A binder for this site on the bacterial S23 ribosomal protein has to reconcile two kinds of chemistry. The surface is largely helical, with leucine, isoleucine, methionine and phenylalanine lying among acidic and basic side chains. Covering the greasy parts means living beside those charges, which are costly to strip of water. Every structure and binding outcome here is computed, and none has been measured.

The target sequence: MSNFRNLLIWQKAMALVTRIYTATGSFPKEEMFGLTSQIRRCGVSIPSNIAEGYGRSANAEMIRFLNIATGSLFELQTQLEIAYNVSYISEEIFNNLIQDTRELEIMLVSFTNKIKQRN

The starting binder, a 94-residue miniprotein: DDDDDDDDDDERDERDRKIAELVYDWAVARNNNYSPKELMEFMKENNITLESFFRAMAQVAEAEPEGSEEKIVIQAMIDAAMEEELRKLEEEEQ

Backbone model:
Amino acid sequence: MSNFRNLLIWQKAMALVTRIYTATGSFPKEEMFGLTSQIRRCGVSIPSNIAEGYGRSANAEMIRFLNIATGSLFELQTQLEIAYNVSYISEEIFNNLIQDTRELEIMLVSFTNKIKQRN
Amino acid sequence: DDDDDDDDDDERDERDRKIAELVYDWAVARNNNYSPKELMEFMKENNITLESFFRAMAQVAEAEPEGSEEKIVIQAMIDAAMEEELRKLEEEEQ
Repeated sequence: MSNFRNLLIWQKAMALVTRIYTATGSFPKEEMFGLTSQIRRCGVSIPSNIAEGYGRSANAEMIRFLNIATGSLFELQTQLEIAYNVSYISEEIFNNLIQDTRELEIMLVSFTNKIKQRN
Repeated sequence: DDDDDDDDDDERDERDRKIAELVYDWAVARNNNYSPKELMEFMKENNITLESFFRAMAQVAEAEPEGSEEKIVIQAMIDAAMEEELRKLEEEEQ
């Protein structure tokens, strides 16, 4: 059994992706290859890079992938705010998604720093 | 059913604020001197899940500037909880 599935950061990232797909499902069709695609790509990238980093034996490689996941998370936060500003998602949906990303952000940053300190 | 979700966000926010205050006051009372395990035991005794803890910490951490005494206490609690998660995963292997 893969141990990355037991990581809370991976589990929360997977749940976030599901909410992203639900929230973007009602976006205008014109955004299919625009904002919808971009938000979903950033969302998927987060748990993907957490899992990839966990599969690396060297801490430096793990940190590299965790930093990519964190970068995707910041990009996602920006794109969610754009979606809100153009009224594609309600204030309630936006606030809930942003809160989810902030929870994941503090966990990812802390986890990455703990890995750095173990060297 | 008549589960009116209009109040869920307000109740969750109030609970998150109370959680943040409770764990913050606990840490301050100890001059930020506790083990990750002690933090986890305190949370368990007070029915604070990791999910609710990180939700509460994210709210208050965002409001505090880097380097403030409040942010230092908050960050130390976040780090302690993540240290325990990392230790737990490493010990699963026997």

The binder meets the target mainly through helices 3 and 4. Each mutant carries one swap in the binder and is compared with the working design, the best so far.

## Mutant 1: L86E

Binder L86, in helix 4, rests against target F111 and R118. With L86E, the predicted affinity stays about where it was. The glutamate keeps the F111 contact and pairs with target K114, but binder E83 and E90 lose their salt bridges to K114 and R118. Gains and losses may simply cancel, and the working design keeps its leucine.

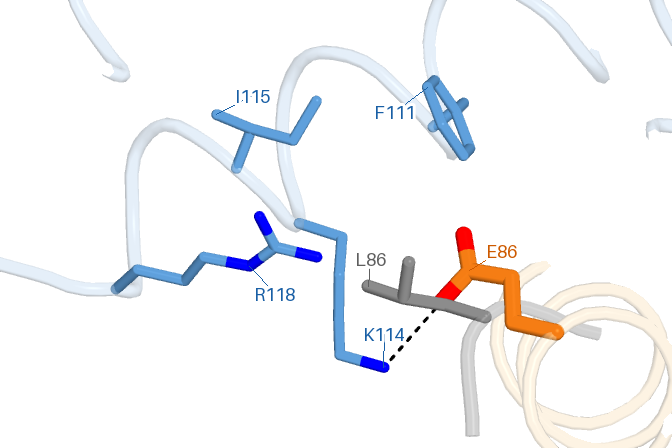
L86E with target F111, K114, I115 and R118; in the close-ups the old side chain is gray, the new one orange and the target blue. These views use one predicted model apiece and draw its polar contacts as dashes; the text follows the consensus of the predictions, so the two can differ.

## Mutant 2: E85H

Binder E85, also in helix 4, only grazes target L8. With E85H, the binder is predicted to grip the target better. The histidine hydrogen-bonds to the L8 backbone, and elsewhere binder E51, A58 and E93 pick up target K12, I106 and Y54. A largely neutral ring that can donate a hydrogen bond probably suits this spot better than a carboxylate. E85H joins the working design.

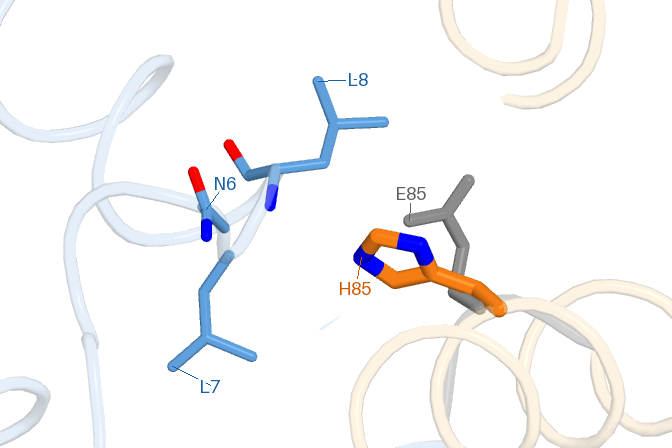
E85H with target N6, L7 and L8.

## Mutant 3: E83K

Binder E83 lies along target K114 and forms a salt bridge with it. If the binder takes on E83K, its predicted engagement is severely impaired. No reliable bound arrangement emerges, plausibly because the swap sets one positive charge against another. E83 stays.

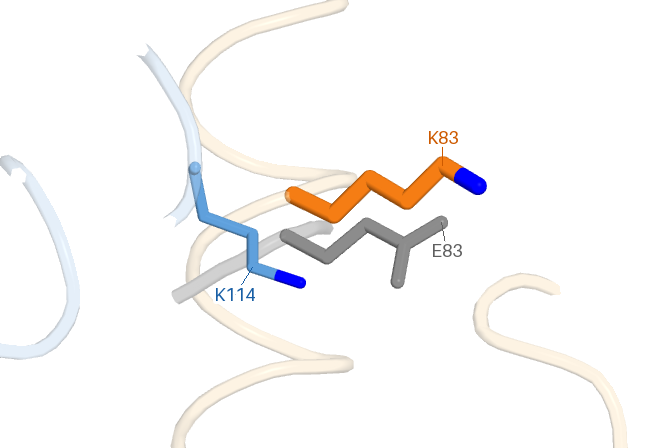
E83K with target K114.

## Mutant 4: D5N

Binder D5, in helix 1, has no persistent contact with the target. D5N seems to leave the modelled affinity intact. The asparagine finds no partner either, so the charge here appears to matter little. The swap is not kept.

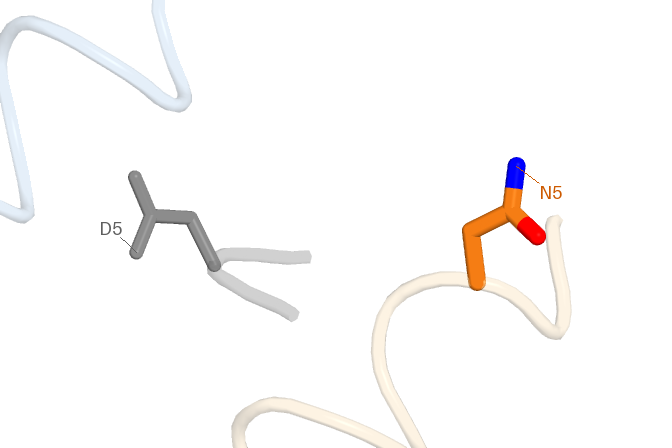
D5N, with the old binder superposed on the new pose and no target residue near enough to draw.

## Mutant 5: D9E

Binder D9, a turn further along, sits near the like charge of target E92. With D9E in place, the binder is expected to bind about as well as before. The longer side chain hydrogen-bonds to target N96 but remains near E92, so any repulsion presumably persists. D9 stays.

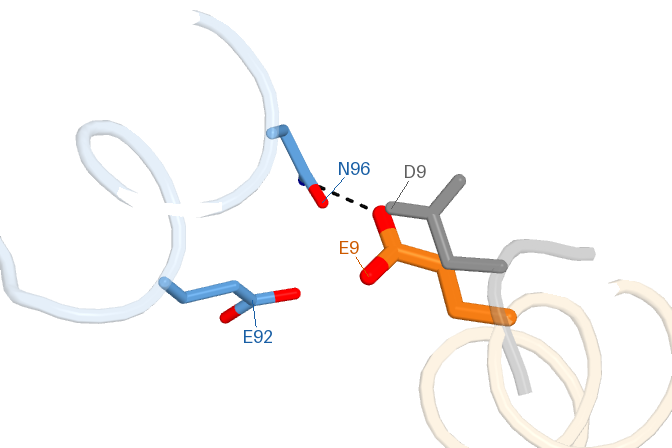
D9E with target E92 and N96.

## Mutant 6: F54M

Binder F54, in helix 3, nestles against target L8 and M107. In the F54M variant, the predicted interaction suffers badly. Methionine reaches the same residues, and only peripheral contacts shift, so the contacts alone do not explain so large a drop. A broad, rigid ring may fill this space better than a flexible chain. F54 is retained.

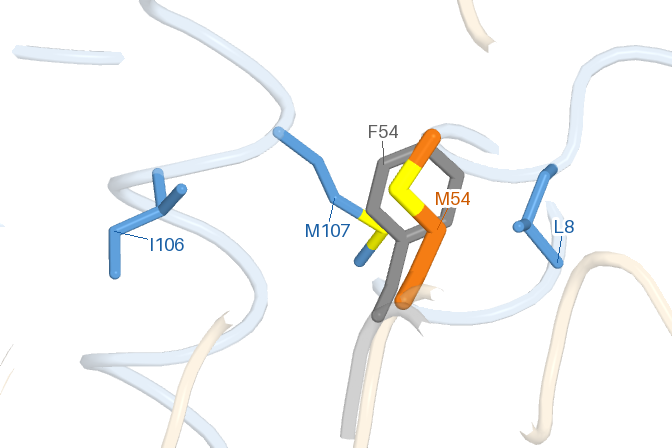
F54M with target L8, I106 and M107.

## Mutant 7: L89Q

Binder L89, late in helix 4, leans on target N6 and L7. With L89Q, the computed affinity falls steeply. The model cannot settle on a convincing complex, perhaps because a polar amide is a poor cover for L7. The swap is discarded.

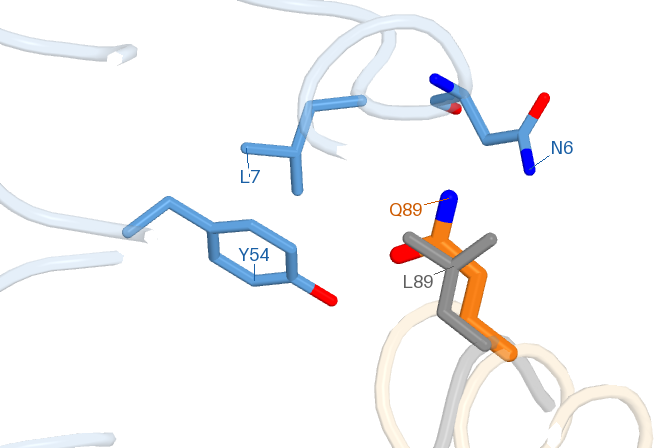
L89Q, with the variant superposed on the earlier design's pose, beside target N6, L7 and Y54.

## Mutant 8: Q59M

Binder Q59, in helix 3, just brushes target Q99. With Q59M, the predicted grip is about the same. Methionine makes equally faint contact, so its greasiness probably has little to work with. The glutamine stays.

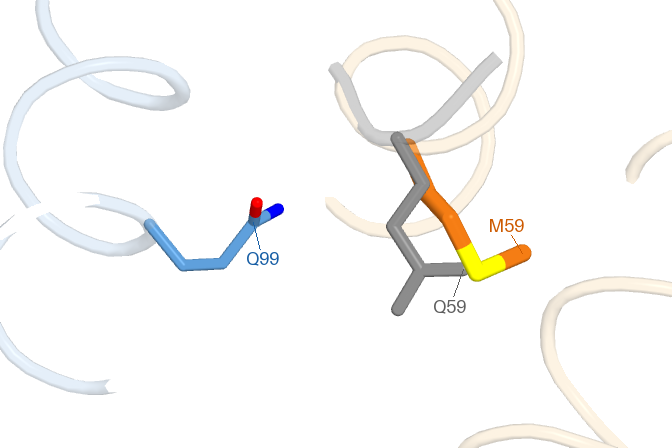
Q59M with target Q99.

## Mutant 9: A58G

Binder A58, in helix 3, tucks against target E103 and I106. If the binder takes on A58G, its engagement is predicted to be greatly weakened. No dependable binding mode appears. Glycine removes the methyl group and tends to loosen a helix, and either effect could be responsible. A58 is kept.

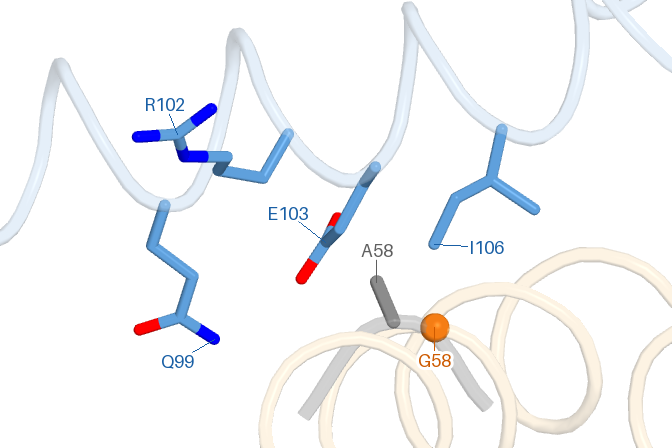
A58G with target Q99, R102, E103 and I106.

## Mutant 10: L89V

Binder L89 still lies against target N6 and L7. L89V seems to enhance the predicted affinity. Valine holds those contacts, while binder H85 gains L7 and binder E93 hydrogen-bonds to the backbone of target N3; binder L86 lets go of target K114. Taken with the glutamine result, this suggests that the position favors a nonpolar group, and that a compact one lets its neighbors settle closer. L89V is carried forward.

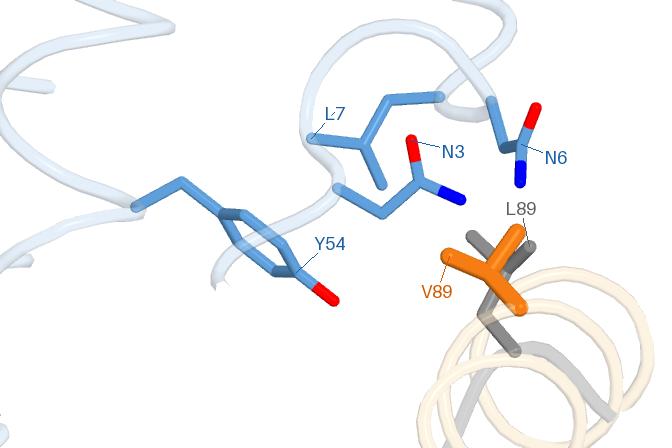
L89V with target N3, N6, L7 and Y54.

## Mutant 11: A58G

In the working design, now E85H+L89V, binder A58 touches target R102, E103 and I106. With A58G in this background, the binder is expected to bind worse. A complex is modelled this time, but glycine only skims those residues and target Q99. The penalty is milder than before, yet both results suggest that the methyl group is a useful space filler. Alanine stays.

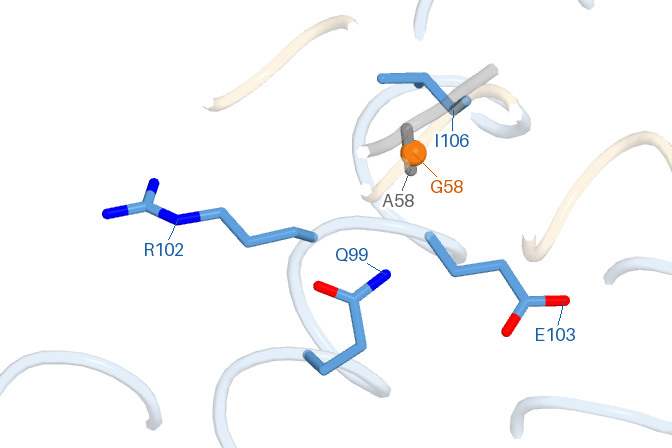
A58G with target Q99, R102, E103 and I106.

## Mutant 12: I78V

Binder I78, in helix 4, sits against target I106. In the I78V variant, the modelled interaction is essentially unaffected. Valine still reaches I106, so isoleucine's extra carbon looks dispensable. Elsewhere, binder A58 loses I106 and binder L86 regains target K114. The working design keeps I78.

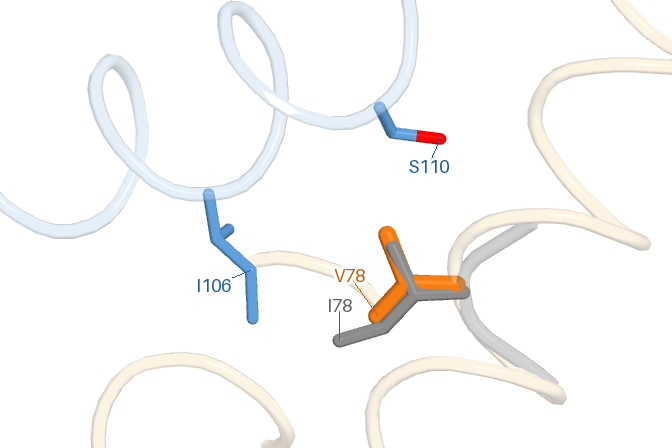
I78V with target I106 and S110.

## Mutant 13: E90N

Binder E90, toward the end of helix 4, makes a salt bridge to target R118. With E90N, the predicted affinity drops sharply, and the binder can no longer be placed with confidence. A shorter, neutral side chain cannot replace that ion pair. But the L86E mutant lost the same bridge without net cost, so overall charge or asparagine's poor helix propensity may contribute too. E90 stays.

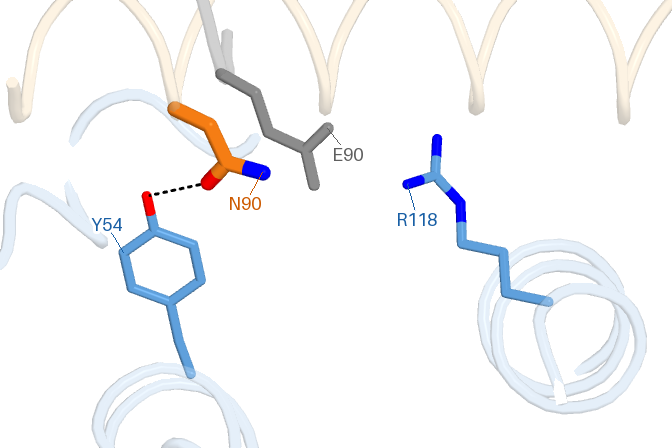
E90N with target Y54 and R118.

## Mutant 14: D5M

In the current model, binder D5 lies near target E92, another acid. With D5M, the binder is predicted to hold the target about as well as before. The like-charge pairing goes, but methionine finds no lasting contact. As with asparagine, the position seems too peripheral to matter, and the swap is dropped.

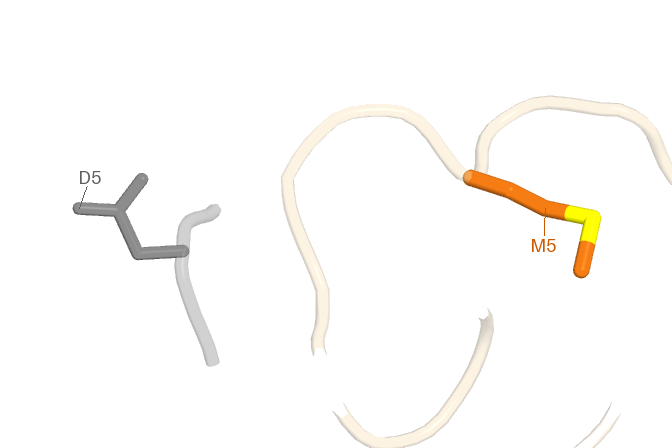
D5M, with the old binder superposed on the new pose and no target residue within drawing range.

## Mutant 15: E62F

Binder E62, in helix 3, rests on target R102, though the salt bridge they formed at the start is no longer seen. If the binder takes on E62F, its predicted engagement is enhanced. The ring spreads across target R102, E105 and I106, while binder A58 loses I106 and binder D9 gains a hydrogen bond to target N96. Phenylalanine probably profits from covering both the isoleucine and the hydrocarbon stems of the charged residues. E62F enters the working design.

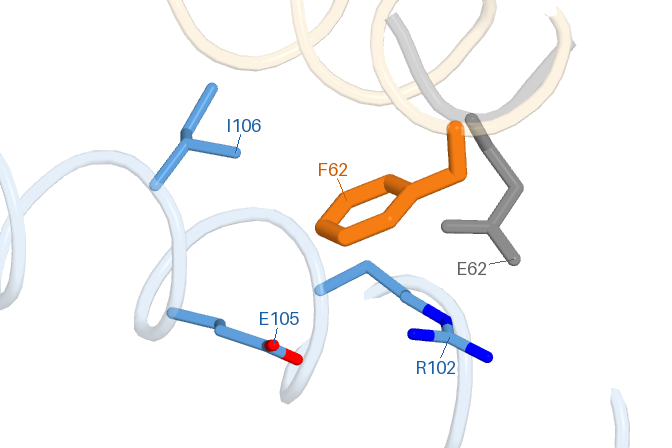
E62F with target R102, E105 and I106.

## Mutant 16: E51S

Binder E51, early in helix 3, makes only glancing contact with target L8 and K12. E51S appears to raise the computed affinity. Serine fits against L8 and hydrogen-bonds to K12, with a backbone hydrogen bond as well. Binder R55 adds a backbone hydrogen bond with target E103, while binder A58 loses target R102. A small polar residue may allow a closer approach than glutamate, despite giving up a charge that complements the lysine. E51S is kept.

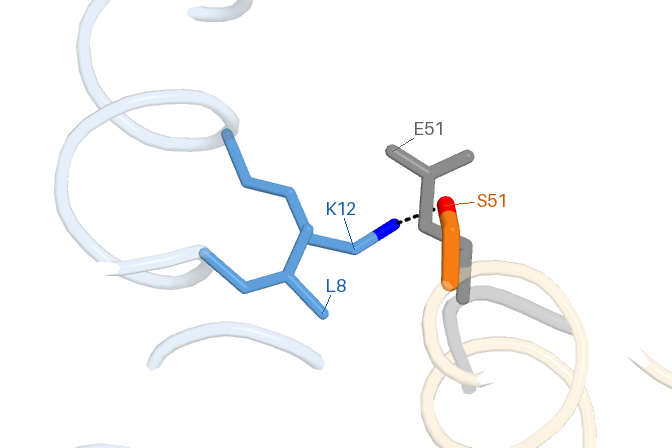
E51S with target L8 and K12.

## What this target wants

The best design is E51S+E62F+E85H+L89V. It is predicted to bind far better than the starting binder, with a confidently modelled interface.

Its sequence: DDDDDDDDDDERDERDRKIAELVYDWAVARNNNYSPKELMEFMKENNITLSSFFRAMAQVAFAEPEGSEEKIVIQAMIDAAMEEHLRKVEEEEQ

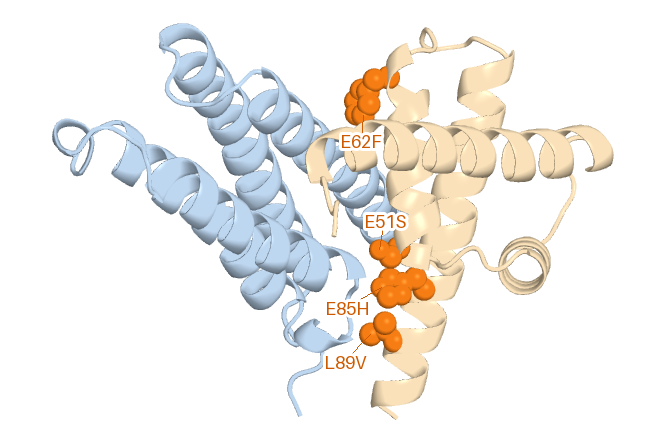
The whole final complex, with the target pale blue, the binder pale orange and the side chains that differ from the start as orange spheres.

The predictions favor a well-filled nonpolar center. On binder helix 3, that means an aromatic ring at 54 against target L8 and M107, alanine rather than glycine at 58, and phenylalanine at 62 over target R102, E105 and I106. On helix 4, either isoleucine or valine serves at 78, and a compact nonpolar residue is preferred at 89. Binder L50 and M82 also cover the target's greasy surface, though neither was varied.

Around that center, the models favor serine at binder position 51 and histidine at 85, hydrogen-bonding to target K12 and the L8 backbone. They also favor glutamates at 83 and 90, opposite target K114 and R118. An acid is therefore not useful everywhere: at 51, 62 and 85, where glutamate made no salt bridge when swapped, its replacement improves predicted binding. Binder positions 5, 9, 59 and 86 are indifferent to the swaps tried.

The changes to avoid, on these predictions, are a flexible chain in place of the ring at 54, glycine at 58, a positive charge at 83, a polar amide at 89, and a short neutral residue in place of the acid at 90.